A minibinder against the HTH-type transcriptional regulator BetI

The surface our binder covers is a mostly helical face of BetI, an HTH-type transcriptional regulator from Hypericibacter. It is rich in arginine, with hydrophobic side chains set among the charges. The binder, a chain of 91 residues, meets it with its first helix, the loop that follows, and its fourth helix.

Here is the target: MTLASRRRFRREELIDATITAIYEDGLKDTTLAGIGKRAGLSPALVNHYFDGKEALLEATMRRLLRNLGDDIARRLPAEPTPLGRLHAIIDGCFSRRHFLPESMVAWLTFWLEVRRNPRFARLQRILNHRFESNIMFALRQMVPEPLAADIFLGLTALIDGFWWAYALDAKRVQPAQARRLCRDYLASRLPPSALSKVGPSTIARPKRGLRPSSTRKARS

And here is the starting binder: MEFLDELKEDIYEYVMYLPNFDDPKFRKFLKKMYKEFKKLVEKLKKIGDKEEAKEEILEFFEDYAEKMKQEFPDYSSLFEYLIKFVIEALE

Co-folded model of the target and the binder:
Amino acid sequence: MTLASRRRFRREELIDATITAIYEDGLKDTTLAGIGKRAGLSPALVNHYFDGKEALLEATMRRLLRNLGDDIARRLPAEPTPLGRLHAIIDGCFSRRHFLPESMVAWLTFWLEVRRNPRFARLQRILNHRFESNIMFALRQMVPEPLAADIFLGLTALIDGFWWAYALDAKRVQPAQARRLCRDYLASRLPPSALSKVGPSTIARPKRGLRPSSTRKARS
Amino acid sequence: MEFLDELKEDIYEYVMYLPNFDDPKFRKFLKKMYKEFKKLVEKLKKIGDKEEAKEEILEFFEDYAEKMKQEFPDYSSLFEYLIKFVIEALE
Repeated sequence: MTLASRRRFRREELIDATITAIYEDGLKDTTLAGIGKRAGLSPALVNHYFDGKEALLEATMRRLLRNLGDDIARRLPAEPTPLGRLHAIIDGCFSRRHFLPESMVAWLTFWLEVRRNPRFARLQRILNHRFESNIMFALRQMVPEPLAADIFLGLTALIDGFWWAYALDAKRVQPAQARRLCRDYLASRLPPSALSKVGPSTIARPKRGLRPSSTRKARS
Repeated sequence: MEFLDELKEDIYEYVMYLPNFDDPKFRKFLKKMYKEFKKLVEKLKKIGDKEEAKEEILEFFEDYAEKMKQEFPDYSSLFEYLIKFVIEALE
């Protein structure tokens, strides 16, 4: 193990311990000493890897942000249509890898601190803009801008609401249910033509042939 | 200038998760842009003027906006969101 990979491994152990500490003890009662004890490191050694509690909390939030982004990004190549890409975003938000009690409690905890902590505000800005660009890019391919903006607001409110409810009580929200309800919302707001699999937006050869566009049954 | 290092990290986290990053040509374009942005940041650290740095950074991304419109016309809205992010990050 190289020196750089050992340092990365130790930093990840401390981040994992931080998520657990927030979940079990709450942010107020989370200390560098407690985090170190969970990771088998002294407080002094923790400070070797992170310059204080604030730096470790920021690194923890950044890791959550990256994990979510990676999970969504992993799903996007399999989805050639704008609707399929919206489904991939929904699936990433409620994935078994990231829709976990500890992660959602950590997100809620950082959410509450955004107004008073510039480090967390910066990271929240990244999350907000990533959702906006990813969702709006897909929506603008299917509907006019005013409708796209309304759907974006509604969809993100649903996602946020399920994250919040799950953080407060994991038994209230089943991941499959959250995904289904978000998909149902999209289907209720999109015109029938946007829900069709026959479209010019596919980047690969469609498995079903492009039947003549003259058929009126789809009504487009 | 600590804000430049923070901006560099934030731009990375945003740009590398743009919706069409899985497009190889677009990914190459974004990686080239980020590499050039890192060089700009190192230059701006030597100058040490915060307001000049903000102007240079905005101009950099506006110039890349034109390149993106020309090379990737179907992705023009992604650039609009990038500029919006940069403007907010510089505030």

All the structures and binding outcomes we will see come from a model, and none has been measured. Each variant is built on the running best and compared with it.

We begin in the binder's first helix with Y17H, which is predicted to be deleterious. The tyrosine lies against the target's G69, D70 and R130, hydrogen bonds to D70, and makes a backbone hydrogen bond with N134. Histidine keeps most of this and adds a hydrogen bond to R130, but the N134 link disappears, as does the salt bridge from binder D22 to target R85. The larger ring probably fills this site better.

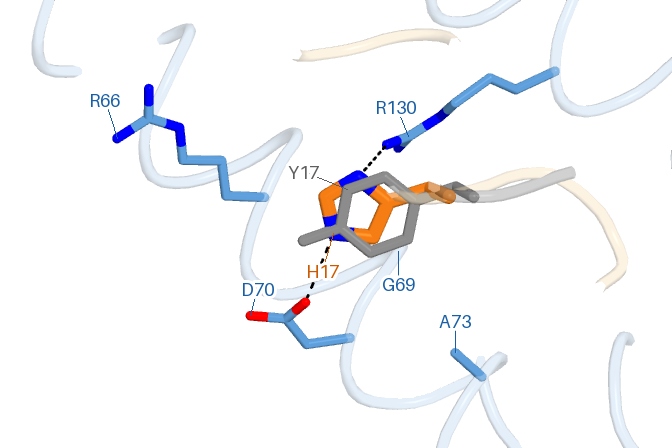
Binder mutation Y17H near target R66, G69, D70, A73 and R130, with the old side chain gray, the new one orange and target residues blue. Dashes in these pictures mark polar contacts in a single prediction; some don't hold up in repeat predictions, and the text doesn't count them.

L78M, in the fourth helix, is predicted to be strongly deleterious. Both side chains rest on the target's F137, while binder Y14 and P19 lose contacts with target S133 and backbone hydrogen bonds form elsewhere. That hardly explains so large an effect, though a flexible methionine may hold this spot less firmly than a branched leucine.

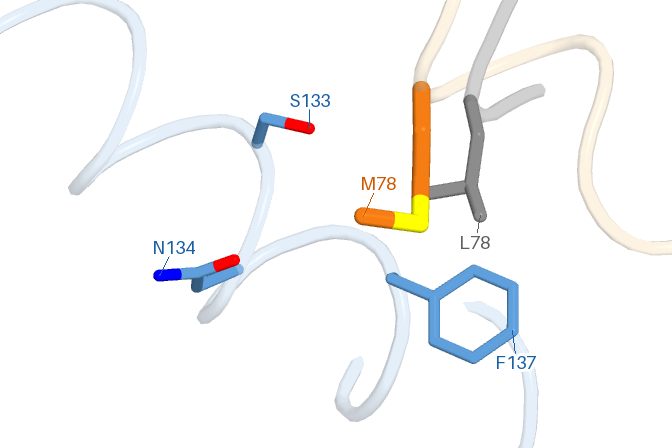
L78M beside target S133, N134 and F137.

Next come L18I and D22L together in the loop, and the prediction is deleterious. Binder position 18 only grazes the target either way. At 22, leucine exchanges the aspartate's salt bridge with target R85 for packing against L76 and R85. The binder shifts, and its P19 leaves target S133 and F137. The lost charge pair may matter, but we cannot separate the two mutations.

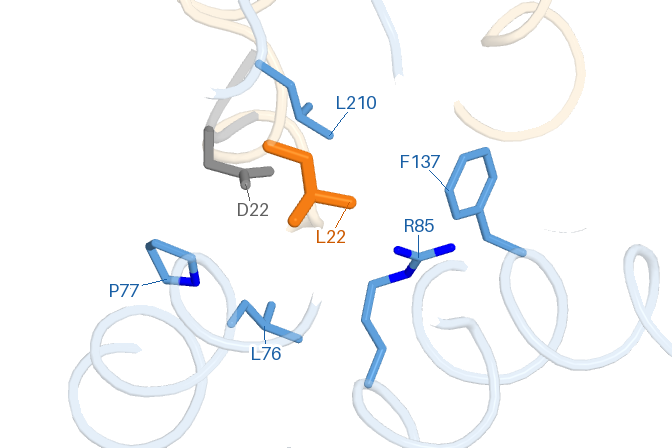
D22L with target L76, P77, R85, F137 and L210.

For L78F, the model predicts a deleterious effect. The phenylalanine gives up the leucine's contact with target F137 and merely brushes S133, and the binder settles into a different position. The ring seems too bulky for the space that leucine occupies.

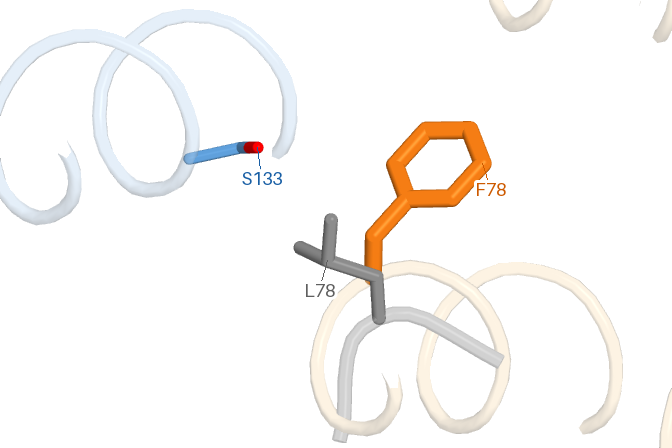
L78F near target S133, with the old binder overlaid on the new pose.

Back in the first helix, Y14L is predicted to be deleterious. Tyrosine lies against the target's H129 and R130 and hydrogen bonds to S133, whereas leucine contacts only I126. Binder E80 also loses its salt bridge with target R140. This suggests that the site needs the reach and broad face of an aromatic ring.

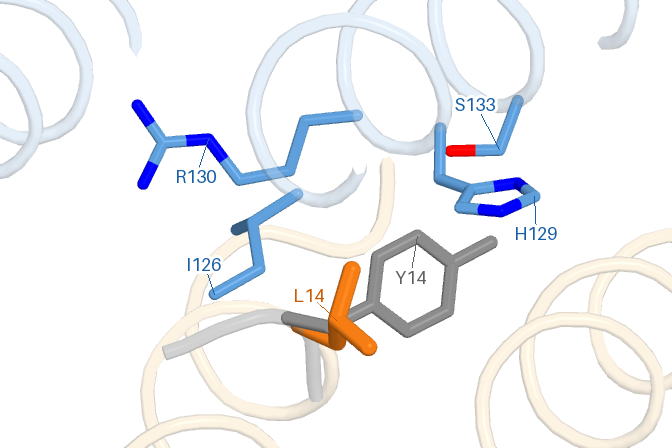
Y14L among target I126, H129, R130 and S133.

L40Y, in the second helix, is predicted to be beneficial. Neither residue makes lasting contact with the target, and at the interface binder D22 simply loosens from target P77. The contacts do not explain the gain, which may arise within the binder's own fold. This variant becomes the running best.

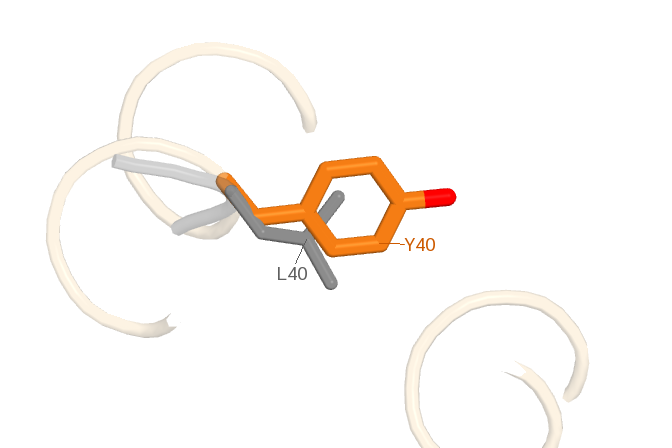
L40Y, with no target residue near enough to draw.

With Y40 in place, F85L in the fourth helix comes out neutral in the prediction. The binder's phenylalanine covers target R125, I126 and H129. In a shifted pose, leucine packs against R122 and I126 and makes a backbone hydrogen bond with R122. Either hydrophobic side chain apparently serves beside I126, and the running best keeps F85.

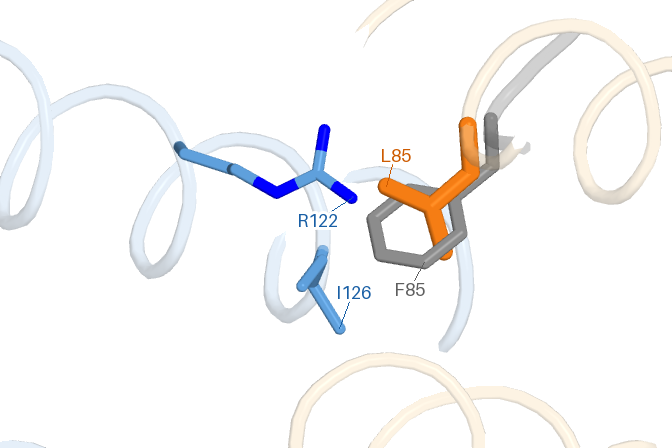
F85L near target R122 and I126, with the old binder overlaid on the new pose.

The loop pair P19N and D22N is predicted to be deleterious. Binder P19 sits against the target's S133, N134 and F137, and asparagine abandons all of these, just skimming L76. At binder position 22, slight contact with target P77 and R85 becomes packing on P77. Losing the proline's rigid, nonpolar ring is a plausible cause, although neither mutation is tested alone.

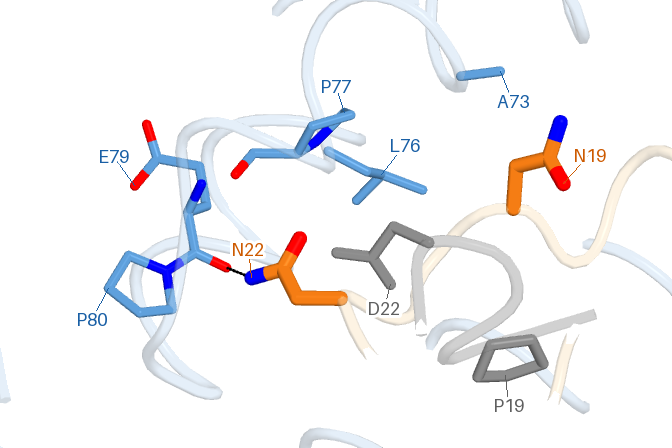
P19N and D22N near target A73, L76, P77, E79 and P80, with the old binder overlaid on the new pose.

A step along the loop, D23I is predicted to be strongly deleterious. The aspartate has no persistent contact with the target, yet with isoleucine the model can no longer place the binder reliably. We therefore have no trustworthy new contacts to interpret. Perhaps a small, charged residue helps the loop keep its shape.

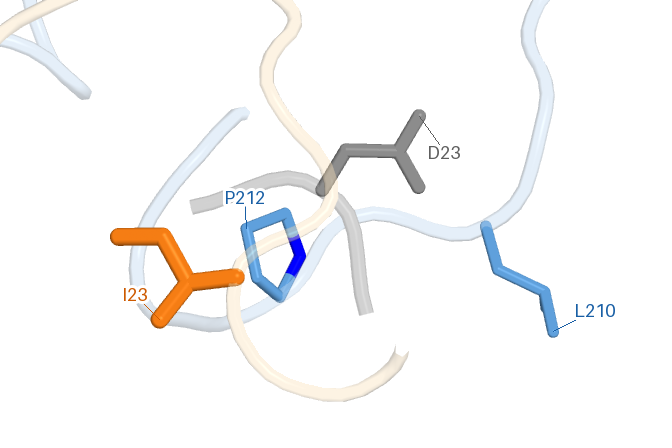
D23I near target L210 and P212, with the variant overlaid on the earlier design's pose.

Combining N20P in the loop with S77E in the fourth helix is predicted to be beneficial. Proline gives up the asparagine's hydrogen bond to target R85 but stays on F137, and it may stiffen the loop. Where serine hardly reaches target F137 and R140, glutamate packs against both and forms a salt bridge with R140. Binder F21 also meets target A73, and binder E13 pairs with target R130. Either mutation could be responsible, and both go into the running best.

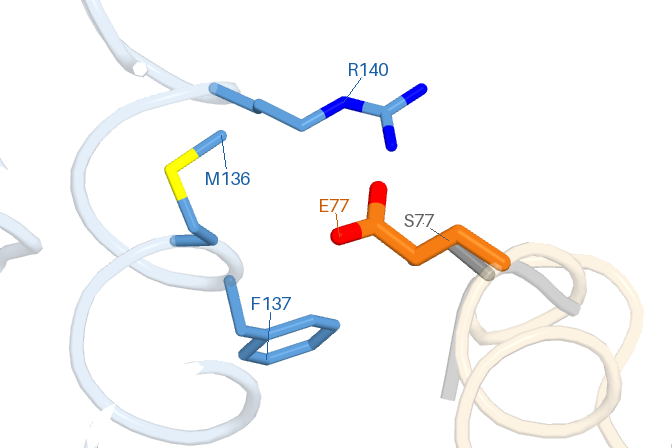
S77E with target M136, F137 and R140.

For E13L in the first helix together with P20Y in the loop, the prediction is strongly deleterious. Binder E13 forms salt bridges with the target's R66 and R130. Leucine can pack against R62, L65 and R66, but it cannot balance their positive charge. Tyrosine at 20 loses the proline's contact with target F137, and the whole binder moves. Both losses look costly, and we cannot tell their shares.

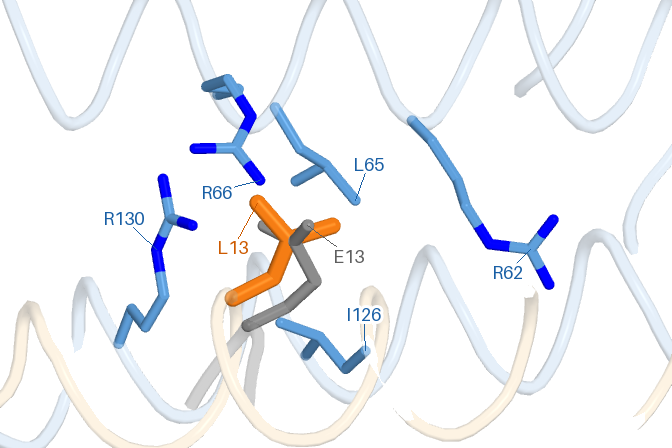
E13L among target R62, L65, R66, I126 and R130.

In the fourth helix, Y81F is predicted to be neutral. Phenylalanine lies on the target's E132 and S133 as tyrosine does, and also touches M136. The tyrosine's original hydrogen bond to target R140 is already absent from the running best, so the hydroxyl probably has little to contribute. We stay with Y81.

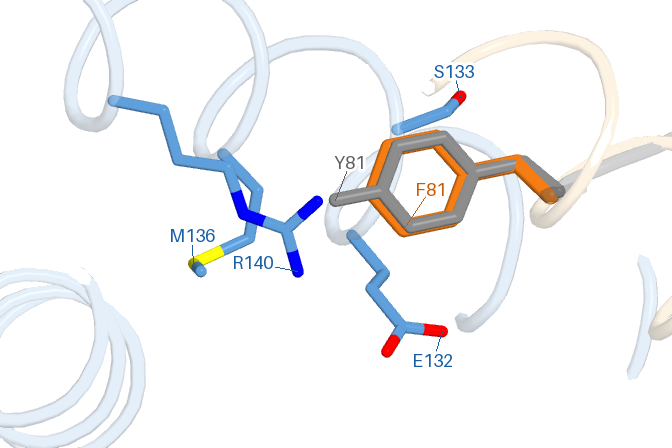
Y81F beside target E132, S133, M136 and R140.

A89M, near the end of that helix, is predicted to be beneficial. Alanine has no regular contact with the target, while methionine reaches R122 and I126 and makes a backbone hydrogen bond with R122. Binder Y12 and Y17 also gain packing on target R66. The added nonpolar contact appears to outweigh the loss of the salt bridge from binder E6 to target R122, and of the hydrogen bond from binder Y14 to target S133. M89 joins the running best.

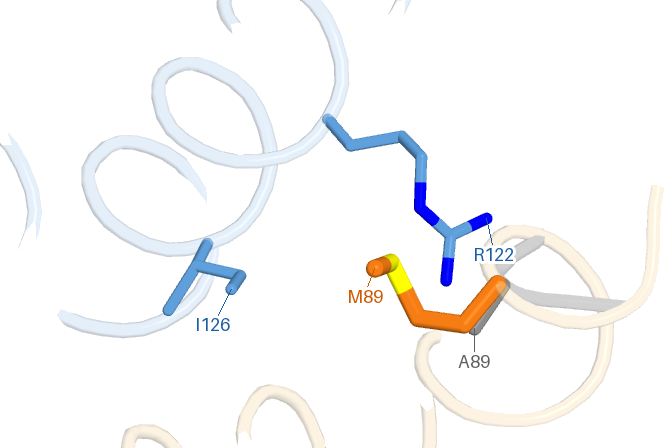
A89M with target R122 and I126.

On this background, the predicted effect of L78I is neutral. Isoleucine preserves the contact with target F137, and binder E77 regains a salt bridge with target R140. Set beside methionine and phenylalanine, both tried on the starting design, this suggests a preference for a compact, branched aliphatic side chain. L78 remains.

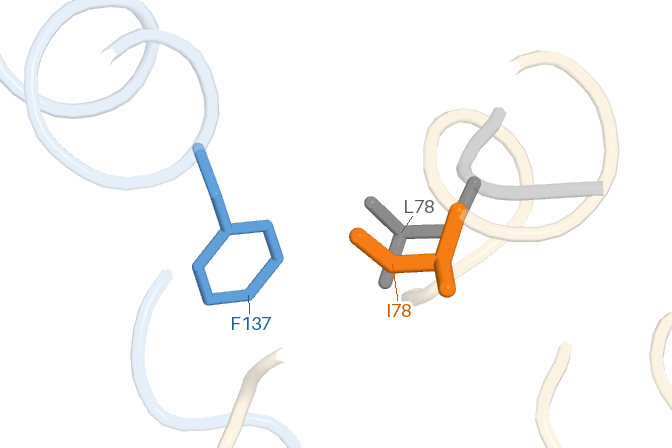
L78I beside target F137.

In the loop, F21T is predicted to be deleterious. Phenylalanine spans the target's A73 and L76, but threonine reaches only A73, and binder D22 also comes away from L76. The contacts of binder E6 with target R122 return, without making up the difference. A small polar side chain probably leaves too much of this nonpolar patch uncovered.

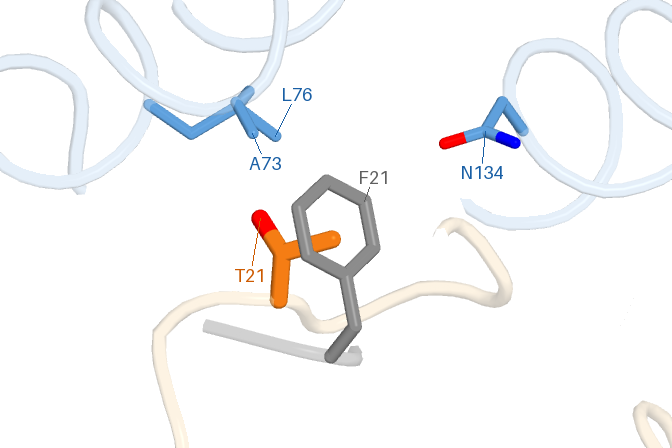
F21T near target A73, L76 and N134.

The best design overall thus carries L40Y, N20P, S77E and A89M. It is predicted to be a large improvement on the start, and its interface is modelled with confidence.

Its sequence is: MEFLDELKEDIYEYVMYLPPFDDPKFRKFLKKMYKEFKKYVEKLKKIGDKEEAKEEILEFFEDYAEKMKQEFPDYSELFEYLIKFVIEMLE

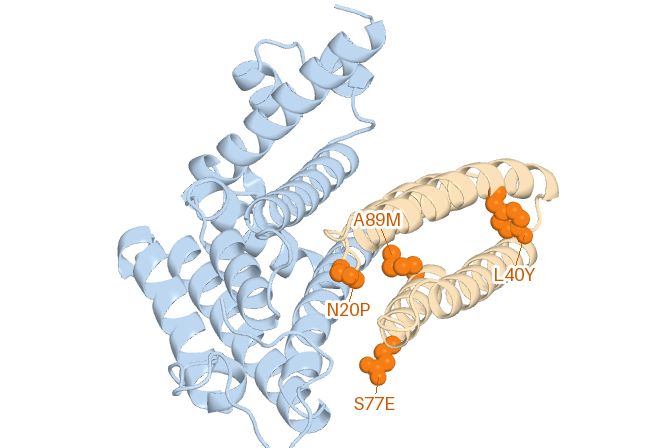
The final complex, with the target pale blue, the binder pale orange and side chains that differ from the start as orange spheres.

So what does this target want? The predictions favor acidic side chains facing its arginines. Binder E9, D10 and E13 pair with the cluster of target R62, R66, R119, R122 and R130, and binder D22 with target R85, although none is mutated alone. They also favor large aromatics, with tyrosine at binder positions 14 and 17 around target R130, and phenylalanine at 21 over target A73 and L76.

Around target F137, the favored arrangement has prolines at binder positions 19 and 20 and leucine or isoleucine at 78. Binder position 81 accepts tyrosine or phenylalanine. Beside target I126, binder position 85 takes phenylalanine or leucine, and 89 favors the reach of methionine. Glutamate at 77 is compatible with the nearby target R140, though its salt bridge comes and goes, and tyrosine at 40 seems to help indirectly.

The predictions argue against shrinking the binder's aromatics at 14, 17 and 21, and against methionine or phenylalanine at 78. They also disfavor the variants that replace an acid with a hydrophobic residue at binder position 13, 22 or 23, even where, as at 23, that acid has no lasting contact with the target.